A binder for this site on the Caudovirales tail fiber assembly protein from Providencia has a mixed surface to satisfy. Hydrophobic side chains lie across strands, loops and a helical stretch, with charged and polar groups among them, and the problem is to cover the former without stranding the latter.

Target sequence: MIYQNFQRSHNPKLLAKYPESTLVLEDIEGNDWYEVQANFNGDTLKIVFNPDGLIISYSHDASALFPLGGSVAEMSPHELPKNFFDEKQSFVFIDGKVLPYEMSKETLVAKAENTLRLLLNEATIKIDSLQDAVDLEIATDAEIVSLKEWKKYRVLLNRVDTSTAPDVLFPEKPE

Starting minibinder, 64 residues: SFFLLPYIEPMDSKTLKEVLEIVREYKDKKPQESIEILKAILMNHGDDEEIAKEAEELLKEVLQ

Modelled complex:
């Protein structure tokens, strides 16, 4: 079974089958993701792949998948590489075959840089709020401790070397 | 159930725009799920200026 290019459905006939706030997906042929799940065999792995063929998710239980922007293929166990479940290895689905794929160093570094930027912004927001409480002399003892921990965390974040991606070591976020 | 988080990393910009419209629609009803999705977009696609700008704007709206 292969279902190609699931997108959010706006078809009134499909939407009417479900509660108002349900996100309904339909493939290129108008097949409803929730209905087609019954067509899969229980013993197979369902893989989700993007338009470039990159495998982005998988499950033996199709109901665990939400393939927005992707395609779904049903795979027998013998169709999978022996290392398919290796967490460090990515795969593509091309011409009915599952093949290994390597993400570029530049892409890995960019993702680490985006992560660092987000963590620094979060830390700055947290520190500014806690510092205001201290400056106004209304900070609790817990807030004073928390301020020191978040400042230490931000200092450690500024020392992170993203050029070592994917082997980047991020400091542990305070509680 | 809100299973979008595993899919954010490999999404193309067309699909990310769809996700941002979904977040805009549901952020008042599902603020915590919206925060998680927006953070994942920024972590994985923060170098896409158009996507990152909209994701940051929505995150500020959800957090106020």
């Amino acid at each position: 079974m292969i279902y190609q290019n699931f997108q959010r459905s706006h078809n009134p006939k499909l939407l009417a089958k479900y509660p108002e706030s349900t996100l309904v997906l339909e493939d290129i042929e108008g097949n409803d993701w929730y209905e087609v799940q019954a067509n899969f065999n229980g013993d197979t792995l369902k893989i989700v792949f993007n338009p470039d063929g990159l495998i982005i998710s998988y499950s033996h239980d199709a109901s665990a998948l939400f393939p927005l922007g992707g395609s779904v293929a049903e795979m027998s166990p013998h169709e999978l590489p022996k290392n398919f479940f290796d967490e460090k290895q990515s795969f593509v689905f091309i011409d009915g075959k599952v093949l290994p794929y390597e993400m570029s160093k530049e892409t890995l570094v960019a993702k680490a840089e985006n992560t660092l930027r987000l963590l620094l912004n979060e830390a700055t927001i947290k520190i500014d709020s806690l510092q205001d409480a201290v400056d106004l002399e209304i900070a609790t003892d817990a807030e004073i401790v928390s301020l020191k921990e978040w400042k230490k965390y931000r200092v450690l974040l500024n020392r992170v070397d993203t050029s070592t991606a994917p082997d980047v070591l991020f400091p542990e976020k305070p509680e | 159930s809100f299973f979008l988080l595993p899919y954010i990393e490999p999404m193309d910009s067309k699909t990310l725009k769809e996700v941002l419209e979904i977040v805009r629609e549901y952020k008042d009803k599902k603020p915590q799920e919206s925060i998680e999705i927006l953070k994942a977009i920024l972590m994985n696609h923060g170098d896409d200026e158009e996507i990152a700008k909209e994701a940051e704007e929505l995150l500020k709206e959800v957090l106020q």

All structures and binding changes here are computed, with nothing measured at the bench. Each variant is compared with its parent, the best design so far, and residues belong to the binder unless marked as the target's.

## Position 25, helix 1

Glu25Lys scores far below the starting design. Glu25 forms a salt bridge with target Arg8, and with lysine there the binder cannot be placed reliably. Facing one positive charge with another is the likely cause.

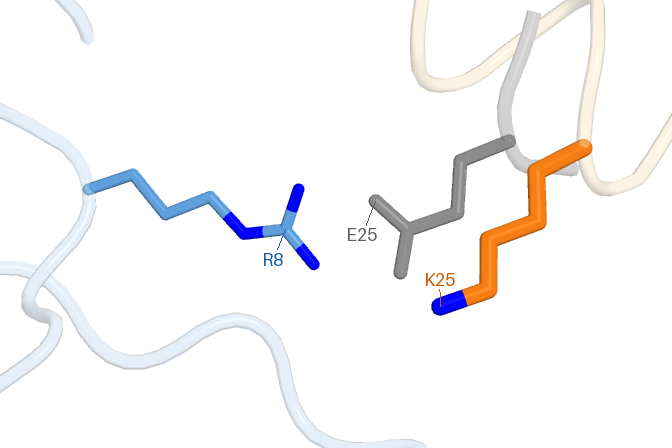
Glu25Lys beside target Arg8, with the old side chain gray, the new one orange and target residues blue. Here and below, any dashes link polar atoms that lie close in one sampled model; the text counts only contacts that most of the models share.

## Position 10, N-terminal loop

Pro10Tyr is expected to enhance affinity and becomes the parent. Like proline, tyrosine touches target Ile56 and hydrogen-bonds through its backbone to target Asn50. It also reaches target Leu54 and Met103, probably burying more hydrophobic surface.

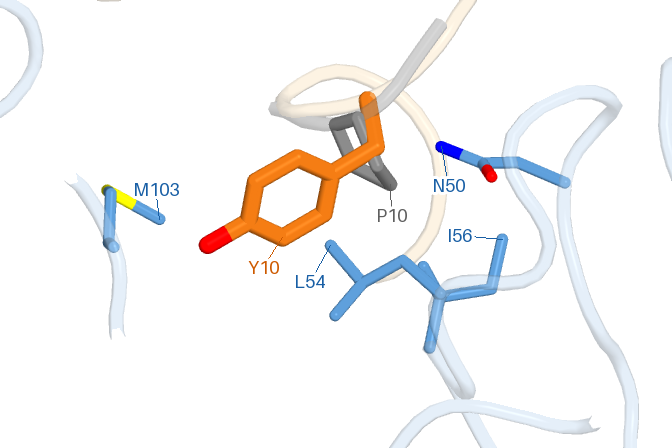
Pro10Tyr with target Asn50, Leu54, Ile56 and Met103.

## Position 39, helix 2

Lys39Arg leaves predicted affinity about unchanged, so lysine stays. Either side chain lies against target Leu118 and pairs with target Glu122, near the like charge of target Lys173.

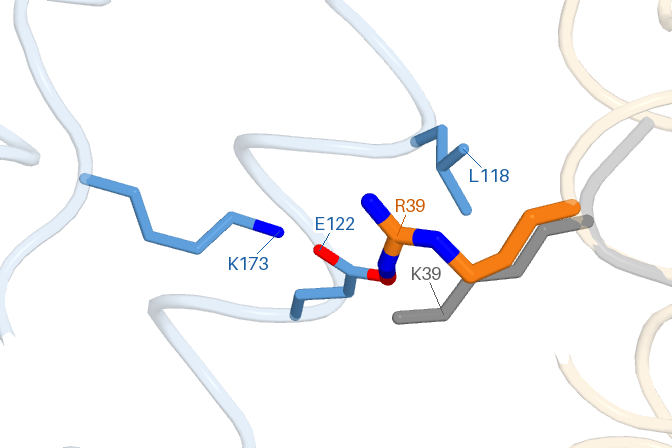
Lys39Arg with target Leu118, Glu122 and Lys173.

## Position 26, helix 1

Tyr26Glu scores level with the parent and is not kept. Tyrosine only grazes target Arg8, Ser21 and Leu23, and glutamate finds no lasting partner, so there seems little to lose here.

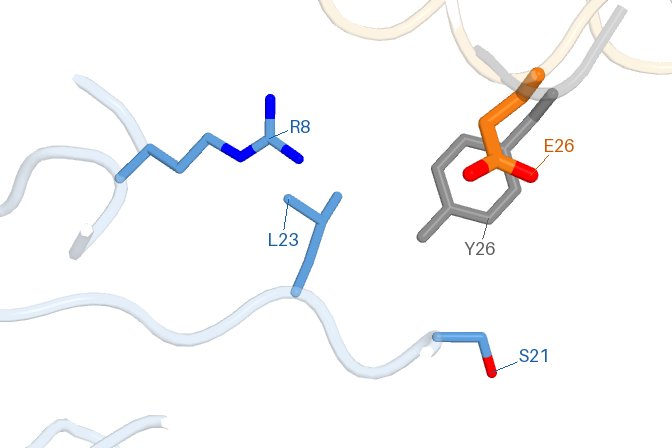
Tyr26Glu near target Arg8, Ser21 and Leu23.

## Position 7, N-terminal loop

With Tyr7Phe, predicted affinity decreases. Removing the hydroxyl removes a hydrogen bond to the backbone of target Phe66. The ring still meets target Ser57 and Phe66 but trades target Val48 and Ile56 for Leu65. Leu4 and Met11 lose target Leu68, and Glu18 leaves target Arg8, although Tyr26 gains a hydrogen bond to that arginine. The hydroxyl plausibly holds the loop in register.

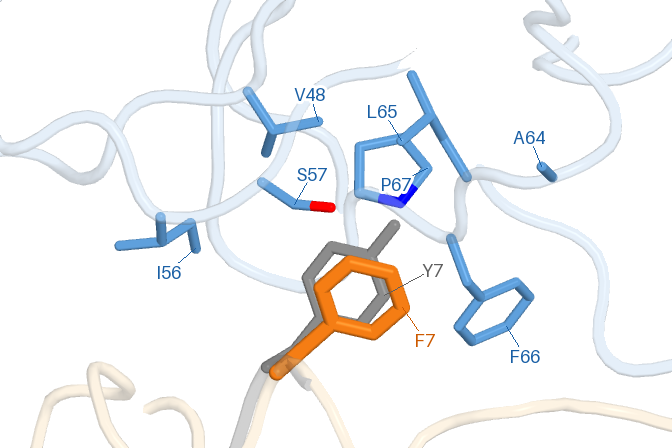
Tyr7Phe among target Val48, Ile56, Ser57, Leu65 and Phe66.

## A ring at position 39

Lys39Tyr underperforms the parent in silico. The ring retains contact with target Leu118 but cannot form the salt bridge to target Glu122. Since arginine is tolerated, the positive charge appears to be what counts.

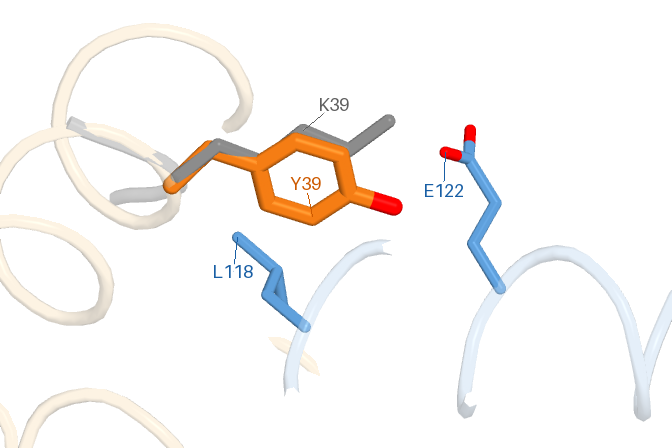
Lys39Tyr with target Leu118 and Glu122.

## Position 43, helix 2

Met43Trp is expected to reduce affinity. Tryptophan preserves the backbone hydrogen bond to target Asn114 and the packing against target Thr115 and Leu118, and adds target Leu119. However, Lys39 loses target Leu118 and Glu122, and Met11 loses target Leu68, suggesting that the bulky indole fits at the expense of other contacts.

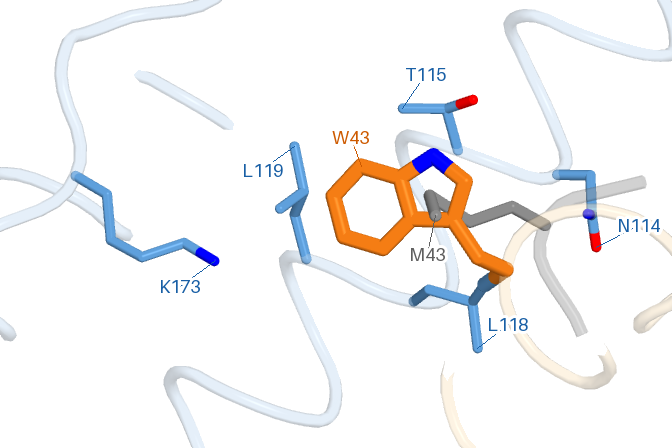
Met43Trp with target Asn114, Thr115, Leu118 and Leu119.

## Positions 25 and 43

Glu25Gln + Met43Tyr scores below the parent. The salt bridge to target Arg8 becomes a hydrogen bond, while Tyr43 stays on target Thr115 and Leu118 without the backbone bond to target Asn114. Tyr10 and Met11 also lose target Met103 and Leu68, respectively. Either replacement could be responsible.

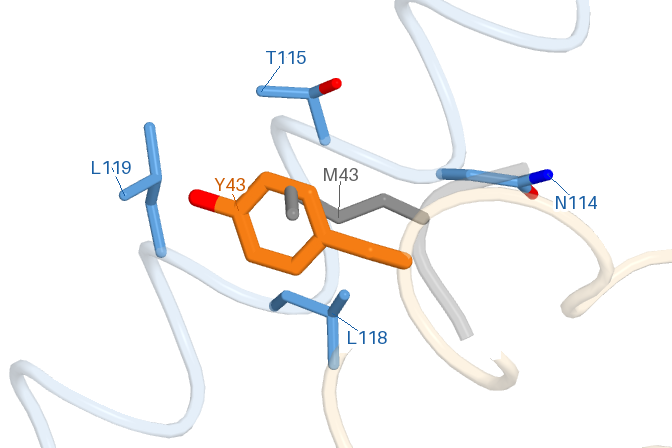
Met43Tyr with target Asn114, Thr115, Leu118 and Leu119.

## Position 47, after helix 2

Asp47Tyr makes no appreciable difference in silico and is set aside. Aspartate brushes target Asn114, and tyrosine extends that glancing contact to target Ala110 and Arg117. Tyr10 again loses target Met103, and Met11 target Leu68, so those losses need not be costly.

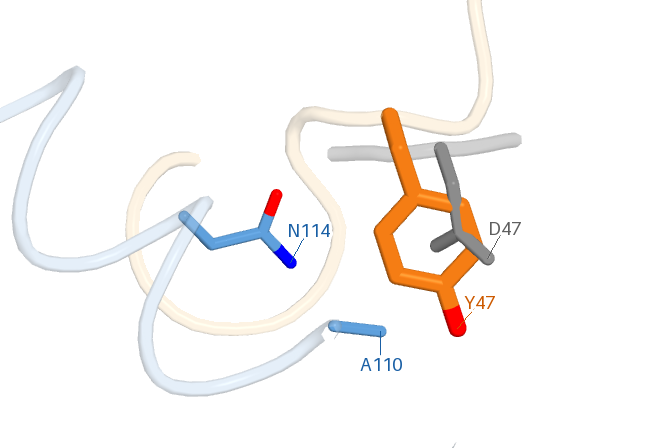
Asp47Tyr near target Ala110 and Asn114.

## Positions 4 and 44

Leu4Phe + Asn44Tyr outperforms the parent in silico, and both replacements are carried forward. Phe4 keeps leucine's contacts with target Phe66 and Leu68 and extends to target Leu23. Asn44 skims target Lys111 and Asn114, and Tyr44 only the latter. Meanwhile Leu42 gains a backbone hydrogen bond to target Arg117, though Tyr10 loses target Met103 and Lys39 loses target Leu118. Fuller hydrophobic coverage by Phe4 is an attractive explanation, but neither replacement is tested alone.

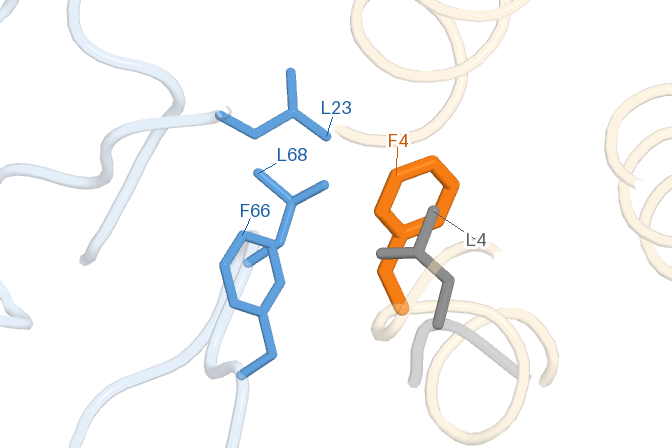
Leu4Phe with target Leu23, Phe66 and Leu68.

## Position 22, helix 1

For Ile22Lys, predicted affinity decreases sharply. Isoleucine rests against target Arg8 and Leu23, whereas the lysine variant has no dependable binding geometry. A positive charge presumably suits neither the arginine nor the leucine.

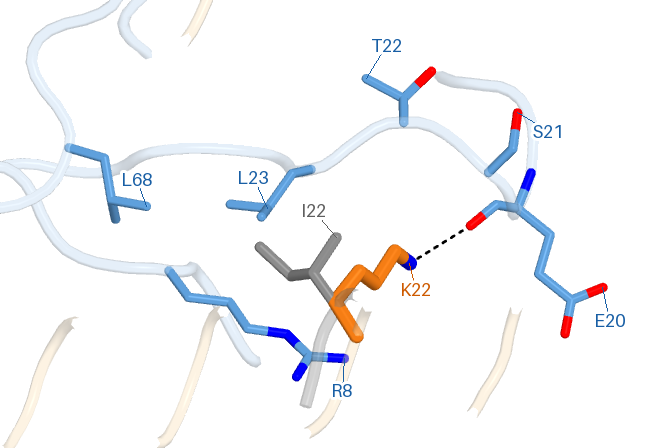
Ile22Lys with nearby target residues, including Arg8 and Leu23.

## Position 40, helix 2

Ala40Arg scores below the parent. Neither side chain touches the target consistently, so the contacts do not explain the loss.

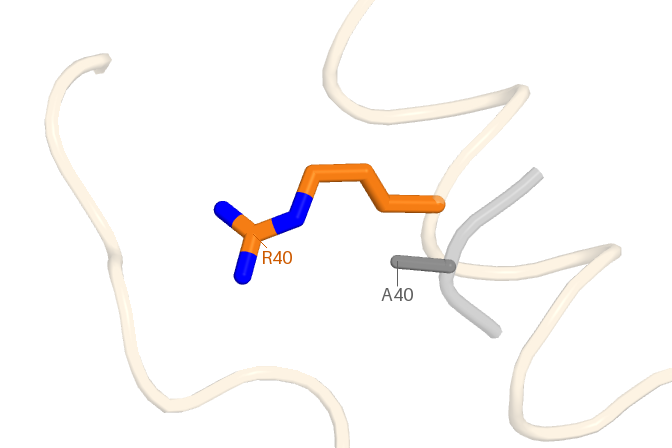
Ala40Arg, with no target residue near enough to draw.

## Position 12, before helix 1

Asp12Val is expected to reduce affinity greatly. Aspartate makes only slight contact with target Pro51, yet with valine the binder's placement becomes uncertain. That contact hardly accounts for the result. Aspartate often caps the start of a helix, which valine cannot do, so the effect may lie within the binder.

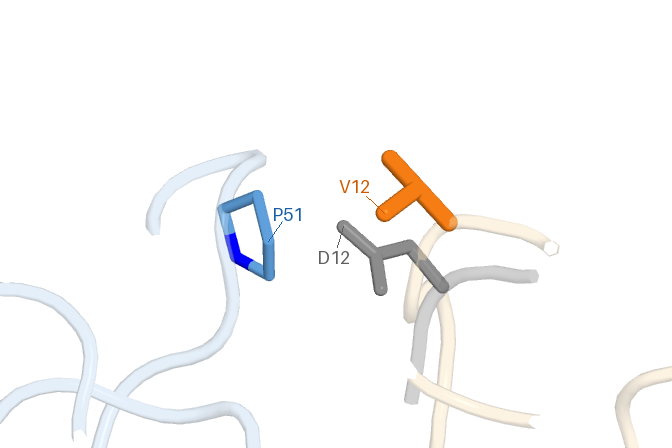
Asp12Val near target Pro51.

## Position 25 in the current parent

Glu25Lys, now alongside Phe4, Tyr10 and Tyr44, underperforms by a wide margin in silico. Lysine finds no stable partner in place of the salt bridge to target Arg8. The backbone hydrogen bonds from Tyr10 to target Asn50 and from Leu42 to target Arg117 also vanish, suggesting that the disturbance spreads across the interface.

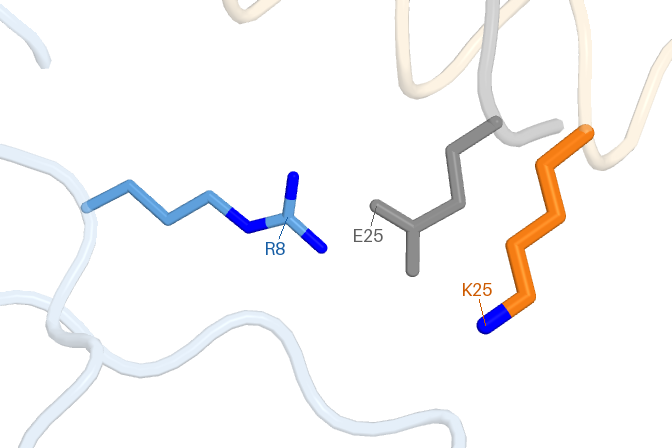
Glu25Lys beside target Arg8.

## Positions 7 and 15

Tyr7Phe + Thr15Ser scores far below the parent, and no trustworthy arrangement of the complex emerges. In the parent, Tyr7 bonds to the backbone of target Phe66, while Thr15 hydrogen-bonds to target Gln7 and lies against target Leu68 and Gly69. Removing the tyrosine hydroxyl and threonine methyl together may loosen the hold on this target loop.

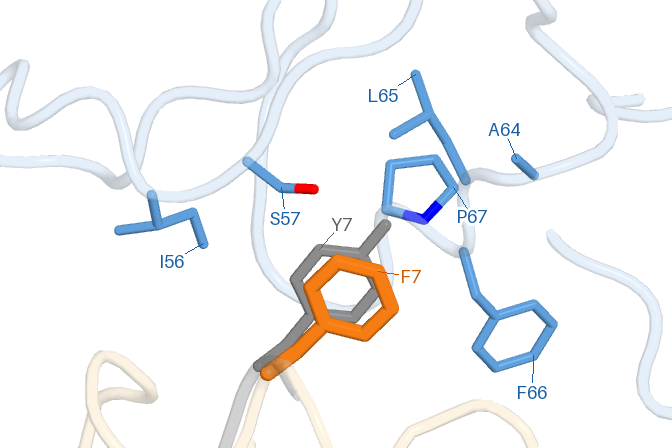
Tyr7Phe with target Ile56, Ser57, Phe66 and their neighbors.

## Positions 2 and 7

Predicted affinity decreases steeply with Phe2Val + Tyr7Phe. Val2 gives up a marginal contact with target Leu23. Phe7 remains on target Ile56 and Ser57 but loses both its packing and its hydrogen bond at target Phe66. Phe4 also parts from target Leu23 and Leu68, and Met11 from the latter. Tyr7Phe probably contributes, given its result alone, but the share of Phe2Val is unknown.

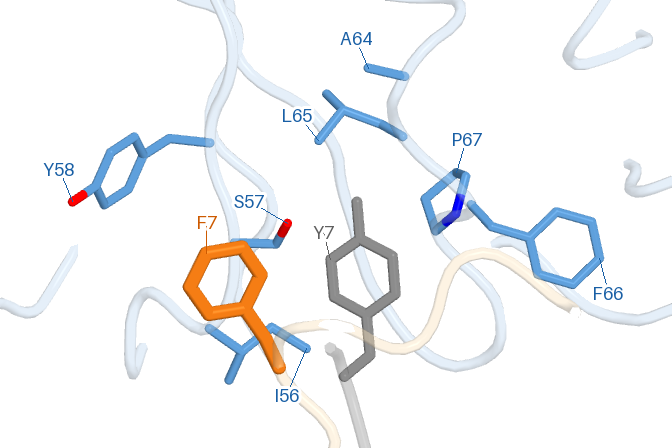
Tyr7Phe with target Ile56, Ser57, Tyr58 and Phe66.

## Positions 26 and 43

Tyr26His + Met43Gln performs much like the parent in silico and is not adopted. His26 exchanges packing against target Leu23 for a light touch on target Ser21. Gln43, like methionine, meets target Thr115 and Leu118, and adds a hydrogen bond to the threonine. A flexible side chain seems acceptable here, although opposing effects could cancel.

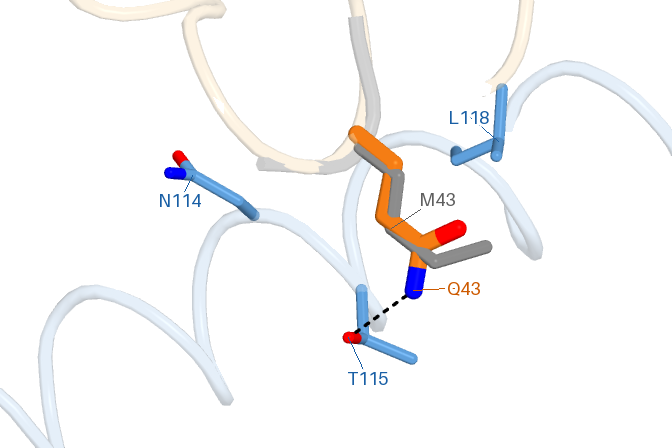
Met43Gln with target Asn114, Thr115 and Leu118.

## Position 3, N-terminal loop

With Phe3Pro, predicted affinity increases, and the replacement is kept. Both residues sit against target Phe66, so no new contact explains the gain. Proline may restrict the loop to a shape suited to binding.

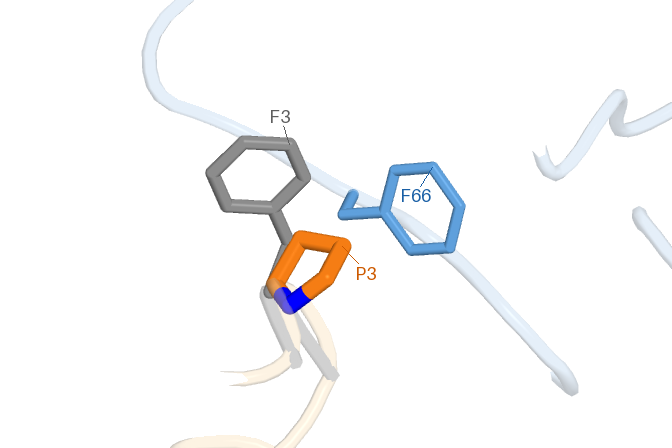
Phe3Pro beside target Phe66.

## What the target asks of a binder

The best design carries Phe3Pro + Leu4Phe + Pro10Tyr + Asn44Tyr. It scores far above the start, and its interface is predicted with confidence.

Final sequence: SFPFLPYIEYMDSKTLKEVLEIVREYKDKKPQESIEILKAILMYHGDDEEIAKEAEELLKEVLQ

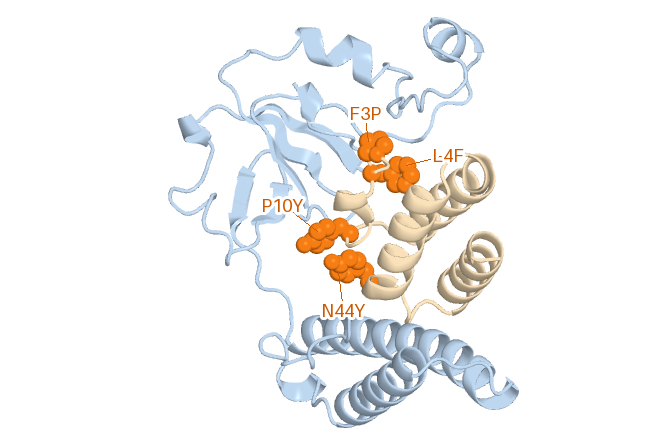
The final complex, with the target pale blue, the binder pale orange and the changed side chains as orange spheres.

The predictions favor an N-terminal loop that lays rings over the target's hydrophobic surface: Pro3 on target Phe66, Phe4 across target Leu23, Phe66 and Leu68, and Tyr10 on target Leu54 and Ile56. At position 7 they favor tyrosine, whose ring packs while its hydroxyl reaches the target backbone.

On helix 1, they favor hydrophobic Ile22 against target Arg8 and Leu23, with acidic Glu25 paired to that arginine. On helix 2, position 39 does best with lysine or arginine, although its salt bridge to target Glu122 is not among the final contacts. Position 43 appears to prefer a slim, flexible side chain against target Thr115 and Leu118, flanked by backbone hydrogen bonds from Leu42 and Tyr44 to target Arg117 and Asn114. Positions 26 and 47 look tolerant.

The same predictions argue against lysine facing target Arg8, removal of the Tyr7 hydroxyl, tyrosine at 39 and probably large aromatics at 43. They also disfavor Asp12Val and Ala40Arg, so a residue with little target contact is not necessarily free to change.